# A nanobody against a bacterial DNA repair methyltransferase

A glycine flanked by two glutamines was the distinctive feature of this site on the target, a bacterial methylated-DNA--protein-cysteine methyltransferase. Having no side chain, it left the backbone of its loop open to a partner. Other loops and helices completed the site, contributing a mixture of charged, polar and nonpolar side chains.

Target sequence: MTYYKMIYHSPLGPLSLVADESGLRGAWFVGQKYFENGLSGQVIEASNPFLEQTAQLLDAYFASQDVDFSSLTLADAGTDFQKRVWSYLSQIPKGKTVTYGRIARDLDIASAQAVGGAVGRNPFSIIIPCHRVLGSQGQMTGYAGGLDKKLWLLNHEAAKIDRKK

Starting nanobody (VHH), 119 residues: DVQLVESGGGLVQAGGSLRLSCAASGFTISTYAMYWGRQAPGKGREWVSGINLGDGSTYYADSVKGRFTISRDNAKNTLYLQMNNLKPEDTALYYCARYDEDETDNFYWGQGTQVTVSS

Predicted starting complex, target first:
């Protein structure tokens, strides 16, 4: 398998963007837990159309524009269980959060711990919004990129919430 | 019923300090993660700080790190925010919050206390 890699420079530090011929394979903050996990092949530092599209959508995201990340073609990655959880995460709206327990209930999964494992192994930082997941009593925990990045992303997404006078 | 009542806001000069309080009733503060948020004029609401249940681990927005300290007194069922070295950009209405899955934004917010920092 041949992978194409570029570094995207974000306000939160560098993101490694990796694609194959079929789609985007991952987006990882450099230094995060599970960084570039599961790549099995030659990595070439060169762009491809999926990387260019991803960078454009990330530019719009960090400029606080409305972004539809579902327009990206994601390469097949992860187990069937992980993909169920990641598909759920993709539906969490900007400015909203859910708990691991709520995800487990909605997907009829007995173990919130198993849900947490899948959420933490999300290979698509920002694009699949695992930063929007909280502990069962609202606690800020469990982000592979670190809690400072999680809080930053939540604040970035909430910046346009209006408040009554 | 759940109630969160903030107090301790006021007018203060840049470089000064304030301590905000959030008195909770209708639930036990130590069984939830608790948060402070703020909203400056003409801006959206932002998270300032949080404290987790259990081990009491804390976290802060970059803009306040090293200047603000979140804490709680479980015996008084009260959350605090100690704000030091205040800057004009800290001027905002400050709210405490608790997770509440039934609320529109998934949090129950208090009414807020105004902090105004003059240059």
């Amino acid at each position: 398998m041949t992978y194409y890699k570029m570094i995207y420079h974000s306000p939160l530090g560098p993101l490694s963007l990796v694609a194959d011929e079929s789609g985007l394979r991952g987006a990882w903050f450099v230094g995060q837990k599970y960084f570039e996990n599961g790549l099995s092949g030659q990595v070439i530092e060169a762009s491809n159309p999926f990387l260019e599209q991803t960078a454009q959508l990330l530019d719009a995201y960090f400029a606080s524009q409305d972004v539809d990340f579902s327009s990206l073609t994601l390469a097949d990655a992860g187990t069937d269980f992980q993909k169920r959880v990641w598909s759920y995460l993709s539906q969490i709206p900007k400015g909203k959060t859910v708990t691991y327990g709520r995800i487990a209930r909605d997907l009829d999964i007995a173990s919130a711990q198993a849900v947490g494992g899948a959420v933490g192994r999300n290979p698509f930082s920002i694009i699949i919004p695992c930063h929007r997941v909280l502990g069962s009593q609202g606690q800020m925990t469990g982000y592979a990129g670190g809690l400072d990045k999680k809080l930053w992303l939540l604040n970035h997404e909430a910046a346009k919430i209006d408040r009554k006078k | 019923d759940v109630q969160l009542v903030e107090s301790g806001g006021g007018l203060v000069q840049a470089g000064g300090s304030l301590r905000l309080s959030c008195a909770a009733s209708g639930f036990t503060i130590s069984t939830y993660a608790m948060y402070w948020g703020r909203q400056a004029p003409g801006k959206g609401r932002e998270w300032v700080s949080g404290i987790n249940l259990g081990d009491g681990s804390t976290y802060y927005a970059d803009s306040v790190k090293g200047r603000f300290t979140i804490s709680r007194d479980n015996a008084k069922n009260t959350l605090y925010l100690q704000m030091n070295n205040l800057k004009p950009e800290d001027t905002a209405l400050y709210y405490c919050a608790r997770y509440d899955e039934d609320e529109t934004d998934n949090f129950y917010w208090g009414q807020g206390t105004q902090v105004t920092v003059s240059s």

All structures and binding outcomes here were predicted by computer, and none was measured. Residues are numbered sequentially along each chain, without an antibody numbering scheme.

In the starting complex, the target's loop from Gln137 through Gly138 and Gln139 to Met140 met all three of the binder's complementarity-determining regions (CDRs). CDR3 also reached target Lys96, Thr97, Arg102 and Arg105, while the framework lay along the target's C-terminal helix and tail. Each mutant was made from the current lead, the best design up to that point, and compared with it.

## CDR3 and its neighboring loops

With N106Y, the binder was predicted to hold the target far less avidly. In the starting design, Asn106 of CDR3 made a hydrogen bond to the backbone of target Thr97. With tyrosine there, the nanobody could not be placed reliably on the target, so there were no new contacts to read. A short amide can approach a backbone closely, whereas tyrosine carries its polar group at the far end of a bulky ring, and that geometry probably did not suit the position.

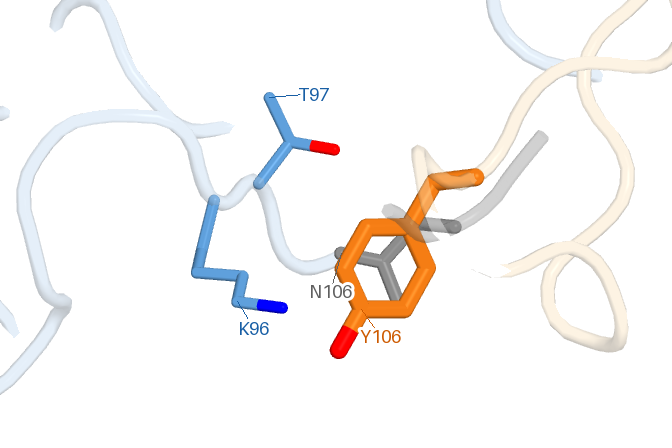
N106Y is shown beside target Lys96 and Thr97, with the old side chain in gray, the new one in orange and the target's residues in blue. In every panel, a dashed line is a polar contact in that particular model; the discussion ignores those that don't recur across predictions.

It seemed from the prediction that Y32F/E101R, when placed in the current lead, was strongly unfavorable to binding. Tyr32 of CDR1 had only grazed target Gln137, but Glu101 of CDR3 had formed salt bridges with target Arg102 and Arg105. The mutant had no dependable binding arrangement. Bringing a positive charge toward two arginines was the likelier cause, although the loss of the tyrosine hydroxyl was not tested separately.

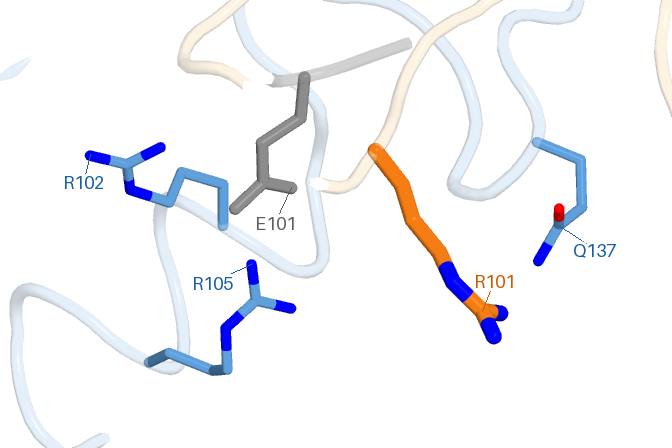
E101R is shown near target Arg102, Arg105 and Gln137, with the mutant laid onto the earlier design's pose.

When N52Q/N106Y was made in this binder, predicted binding went down sharply. Asn52 of CDR2 had rested against target Gln139 and hydrogen-bonded to the backbone of Met140, while binder Asn106 had held the backbone of target Thr97. The mutant's position on the target was uncertain. Since N106Y had been very damaging alone, the pair showed only that the longer amide at position 52 did not rescue it.

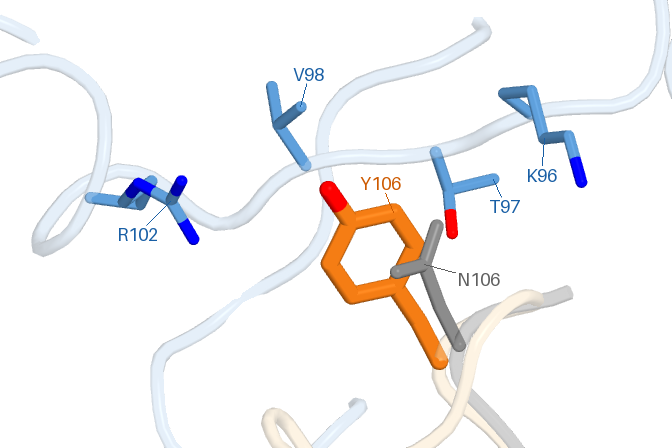
The N106Y substitution of this pair is shown with target Lys96, Thr97, Val98 and Arg102.

For D105Y, the computed consequence was that binding worsened greatly. Asp105 of CDR3 had no consistent contact with the target, and the mutant gave no trustworthy complex, so the contacts did not explain the result. A large ring may have crowded the interface or changed the shape of the loop.

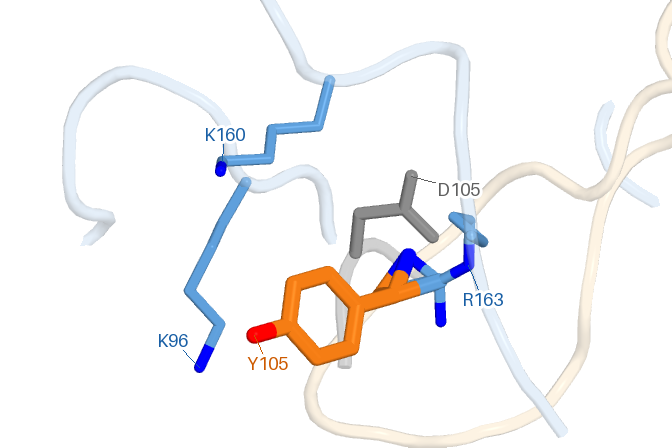
D105Y is shown with target Lys96, Lys160 and Arg163.

With N106G, the binder was expected to bind less avidly, though the loss was smaller than with tyrosine. Glycine removed the amide that had bonded to the backbone of target Thr97, and the mutant's placement was again unresolved. Both a larger and a smaller residue had now fared worse, which suggested that the asparagine's hydrogen bond mattered as well as its size. The starting design remained the current lead.

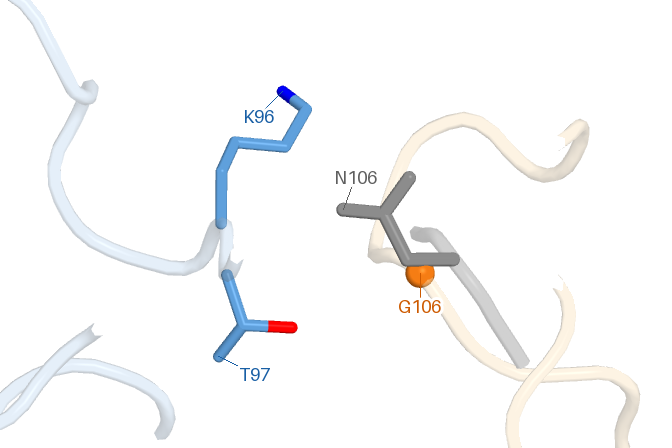
N106G is shown beside target Lys96 and Thr97.

## Facing the target's glycine loop

In the model, Y35R appeared favorable to binding. Tyr35 of CDR1 had lain against target Gly138 and hydrogen-bonded to the backbones of Gly138 and Met140. Arginine only brushed those residues and target Leu134. Elsewhere, binder Tyr59 gained packing against target Leu151, while binder Gly44 lost its backbone hydrogen bond with target Ala159 and binder Phe107 drew back from target Leu134.

These contacts did not account for the gain. A flexible side chain may have let the surfaces settle together differently, a reminder that visible hydrogen bonds alone do not decide a ranking. Y35R was carried forward.

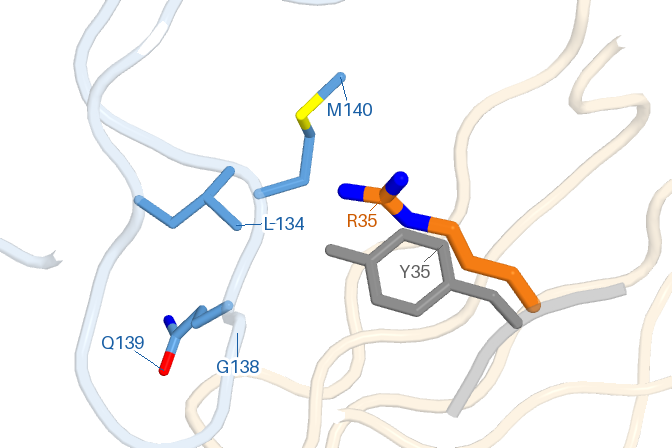
Y35R is shown with target Leu134, Gly138, Gln139 and Met140.

When Y99R was made in this new lead, predicted binding fell steeply. Tyr99 of CDR3 had nestled against target Thr99, Leu134, Gln137 and Gly138, spanning two stretches of the target chain. No reliable complex emerged with arginine. A flat ring can lie closely over a glycine and against a leucine, and a flexible, charged side chain was probably a poor replacement for that surface.

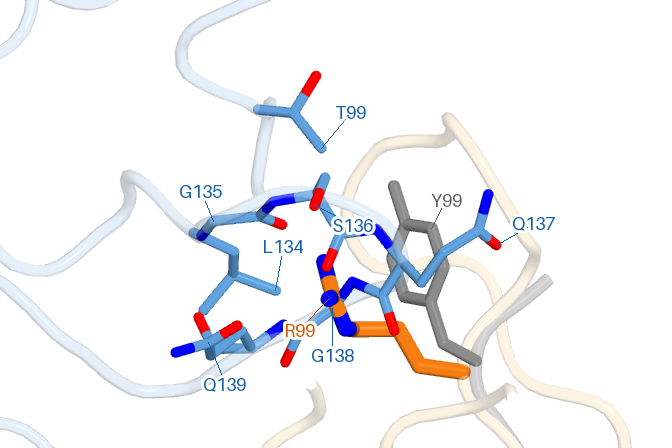
Y99R is laid onto the earlier design's pose, beside target Thr99 and the stretch from Leu134 to Gln139.

## The middle of CDR3

The modelled consequence of E103S was that binding improved. Glu103 had made only glancing contact with target Lys96, and serine did the same. The new interaction lay elsewhere, in a hydrogen bond from the backbone of framework Arg45 to target Asp162. The local contacts therefore offered no explanation, although removing one charge from a very acidic loop may have eased repulsion within it. E103S joined Y35R in the current lead.

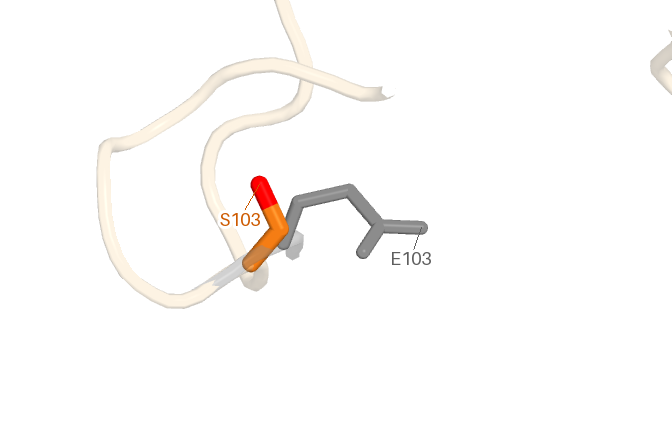
E103S is shown with no target residue close enough to be drawn.

With T104Y/D105L, the binder was predicted to bind more avidly. In the current lead, Thr104 was by then only skimming target Lys96, and binder Asp105 scarcely reached target Gly95. Afterward, Tyr104 packed against target Lys164 and Leu105 against target Gly95. A ring can lie along the hydrocarbon part of a lysine, and leucine can cover exposed backbone without the cost of burying a charge.

Neither substitution was isolated, so the credit belonged to the pair. Tyrosine at position 105 had fared badly in the starting design, which suggested that shape or neighboring residues mattered there beyond simply removing the acid. Both substitutions were carried forward.

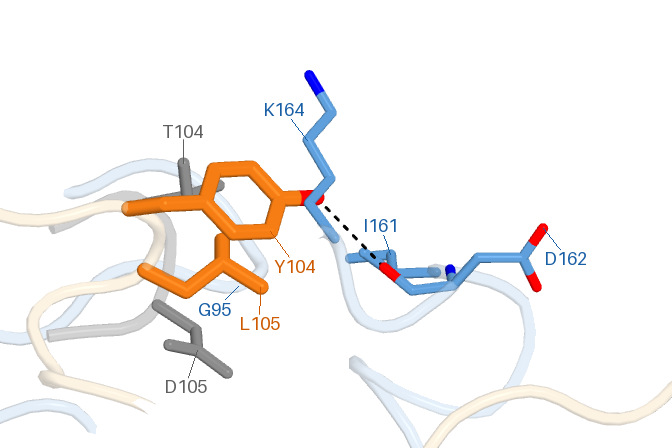
T104Y/D105L is shown with target Gly95, Ile161, Asp162 and Lys164.

## The CDR2 and CDR3 contact surfaces

Placed in the current lead, Y59S seemed highly unfavorable to predicted binding. Tyr59 of CDR2 had leaned on target Met140 and Leu151, a nonpolar patch where the glycine loop met a helix. The serine mutant could not be positioned with confidence. Serine kept a hydroxyl but lacked the ring's reach and surface, and presumably left that patch uncovered.

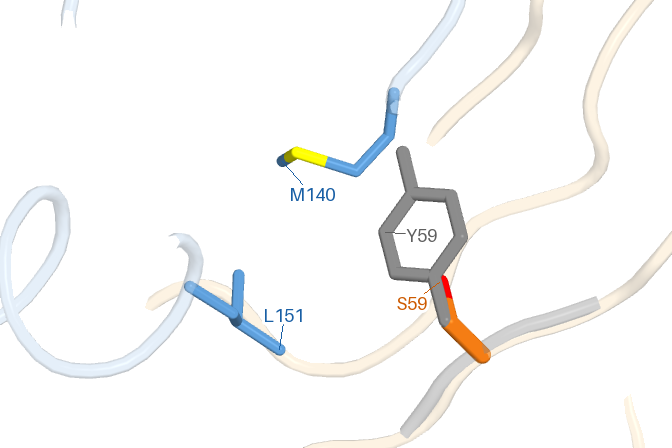
Y59S is laid onto the earlier design's pose, next to target Met140 and Leu151.

When L105D/F107W was made, computed binding went down a long way. Returning binder position 105 to aspartate reduced its packing on target Gly95 to a light touch. Binder Phe107 had been in marginal contact with target Leu134, and the larger tryptophan merely grazed Leu134 and Gly138. The mutant thus gave up a packing contact and added bulk without a snug fit, and either change could have contributed.

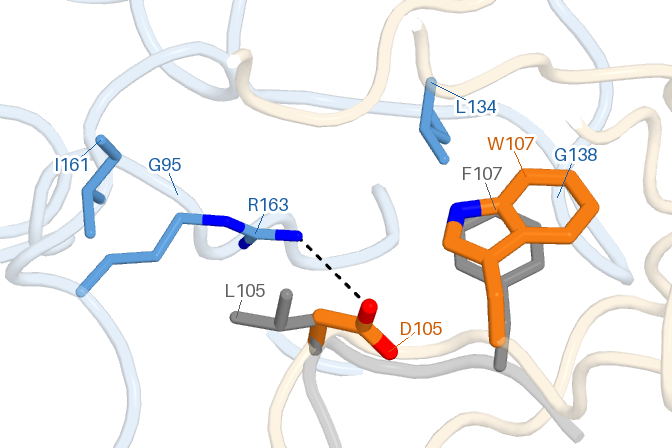
L105D/F107W is shown with target Gly95, Leu134, Gly138, Ile161 and Arg163.

For L53D, the prediction was that binding worsened severely. Leu53 of CDR2 had rested against target Gln139, and with aspartate no convincing complex was found. Although glutamine ends in a polar amide, its methylene groups offer a surface for nonpolar packing. A short, charged side chain that prefers water was probably ill suited to it.

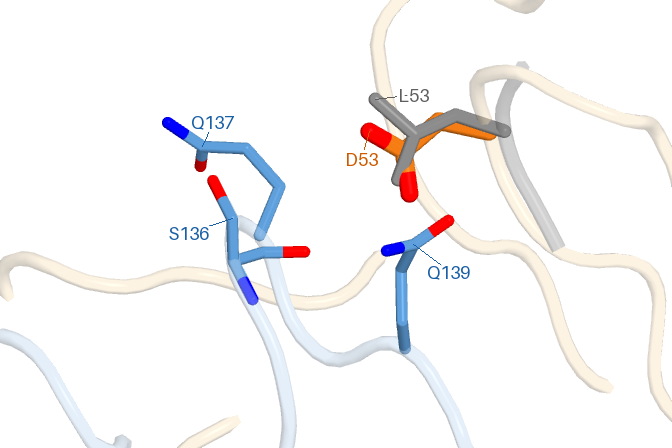
L53D is laid onto the earlier design's pose, near target Ser136, Gln137 and Gln139.

With Y99H, the binder was expected to bind much less avidly. Histidine kept the tyrosine's contacts with target Gln137 and Gly138 but lost those with Thr99 and Leu134. Binder Glu101 also lost its salt bridge to target Arg102. A new hydrogen bond from binder Arg35 to the backbone of target Gly138, and new packing of binder Tyr104 on target Val98, did not compensate. Together with Y99R, this suggested that the position needed a ring large and nonpolar enough to cover the whole patch.

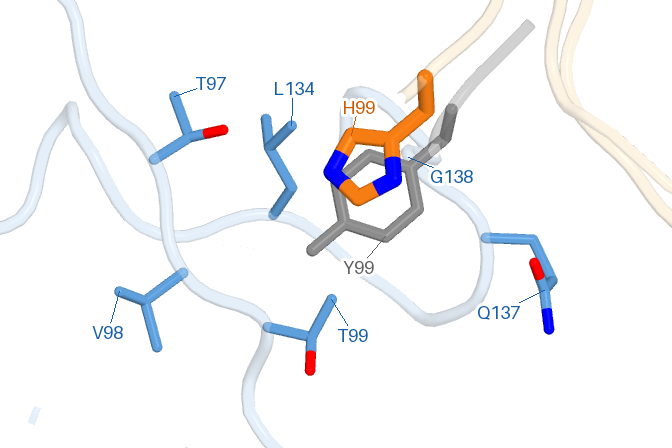
Y99H is shown with target Thr97, Val98, Thr99, Leu134, Gln137 and Gly138.

It seemed that N52S, too, was strongly unfavorable to modelled binding. In the current lead, Asn52 fitted against target Gln139 and Met140 and hydrogen-bonded to the Met140 backbone. The mutant had no well-defined place on the target. Serine can form hydrogen bonds, but it is shorter and may have been unable to reach the same partner or fill the same space.

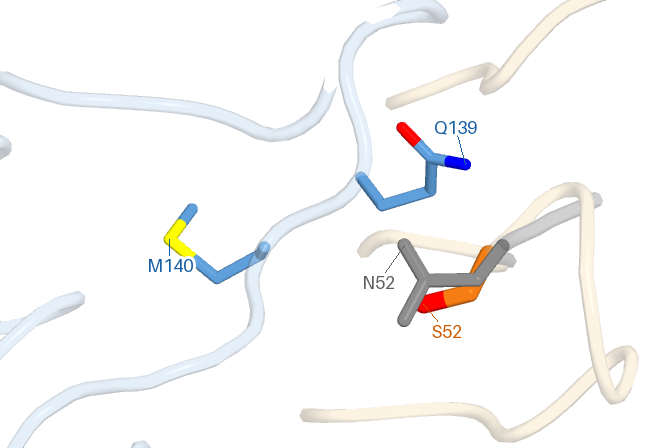
N52S is shown beside target Gln139 and Met140.

When Y99F/N106D was introduced, predicted binding dropped sharply. Phenylalanine preserved the tyrosine's packing against target Thr99, Leu134, Gln137 and Gly138. Binder Asn106 had packed against target Thr97 and bonded to both its side chain and its backbone, whereas aspartate lost those contacts and sat near the like charge of target Asp162. The salt bridge from binder Glu101 to target Arg102 also disappeared, although binder Tyr104 and Leu105 gained packing on target Val98 and Lys96, respectively.

Aspartate has nearly the shape of asparagine but lacks its hydrogen-bond donor, which made N106D the more plausible cause. A role for the Tyr99 hydroxyl could not be excluded.

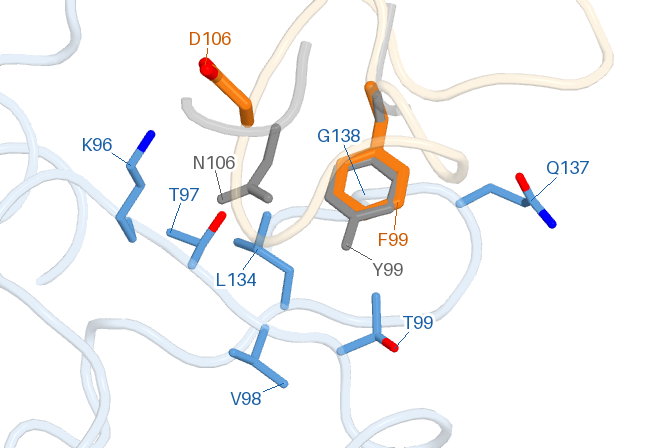
Y99F/N106D is shown with target Lys96 to Thr99, Leu134, Gln137 and Gly138.

The computed consequence of L53S/L105D was much weaker binding. Binder Ser53 hardly reached target Gln139, where leucine had packed, and binder Asp105 exchanged the packing on target Gly95 for a faint contact with Ile161. The two effects could not be separated, but the result agreed with the earlier mutants in which either leucine had given way to a small polar residue.

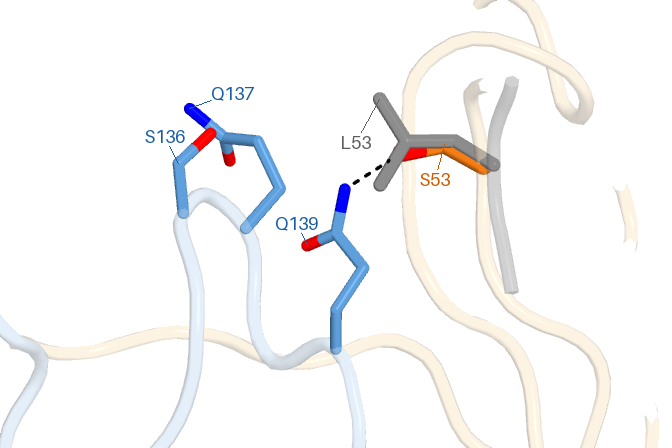
The L53S substitution of this pair is shown with target Ser136, Gln137 and Gln139.

## The whole interface

The best design of the series carried Y35R/E103S/T104Y/D105L. Its predicted binding was far better than that of the starting design, and its interface was modelled with confidence.

Final sequence: DVQLVESGGGLVQAGGSLRLSCAASGFTISTYAMRWGRQAPGKGREWVSGINLGDGSTYYADSVKGRFTISRDNAKNTLYLQMNNLKPEDTALYYCARYDEDSYLNFYWGQGTQVTVSS

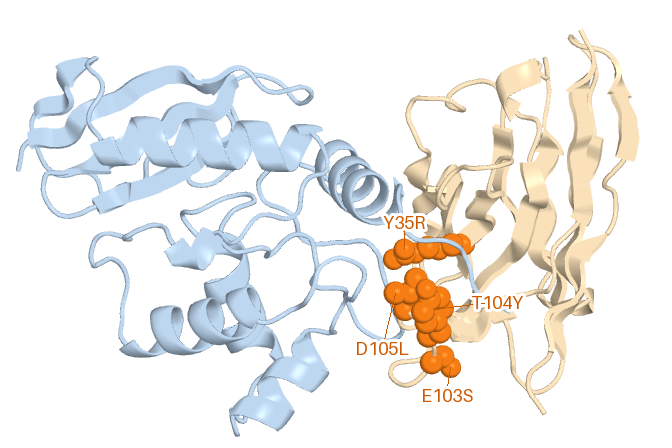
The final complex is shown with the target in pale blue, the binder in pale orange and the side chains that differ from the start as orange spheres.

Part of this interface was never varied. Binder Ala33 made a backbone-to-backbone hydrogen bond with target Gln137. In the framework, Trp47 met target Leu151 and Asn155, Lys65 formed a salt bridge with target Asp148, and Tyr95 and Trp109 lay against target Arg163.

Among the binder positions that were varied, the predictions favored tyrosine at 99, across target Thr99 and the glycine loop, and at 59, over target Met140 and Leu151. They favored asparagine at 52 and 106, bonding to the backbones of target Met140 and Thr97, and leucine at 53 against target Gln139. On the evidence of paired substitutions, they also favored an acid at 101 facing target Arg102 and Arg105, with tyrosine at 104 and leucine at 105 against target Lys164 and Gly95. Arginine at 35 and serine at 103 were preferred for reasons the contacts left unclear.

The changes to avoid, by these predictions, were shrinking or charging the packing side chains at 53, 59 and 99, replacing either asparagine, putting tyrosine at 105, and bringing like charges toward the target's arginine pair or Asp162.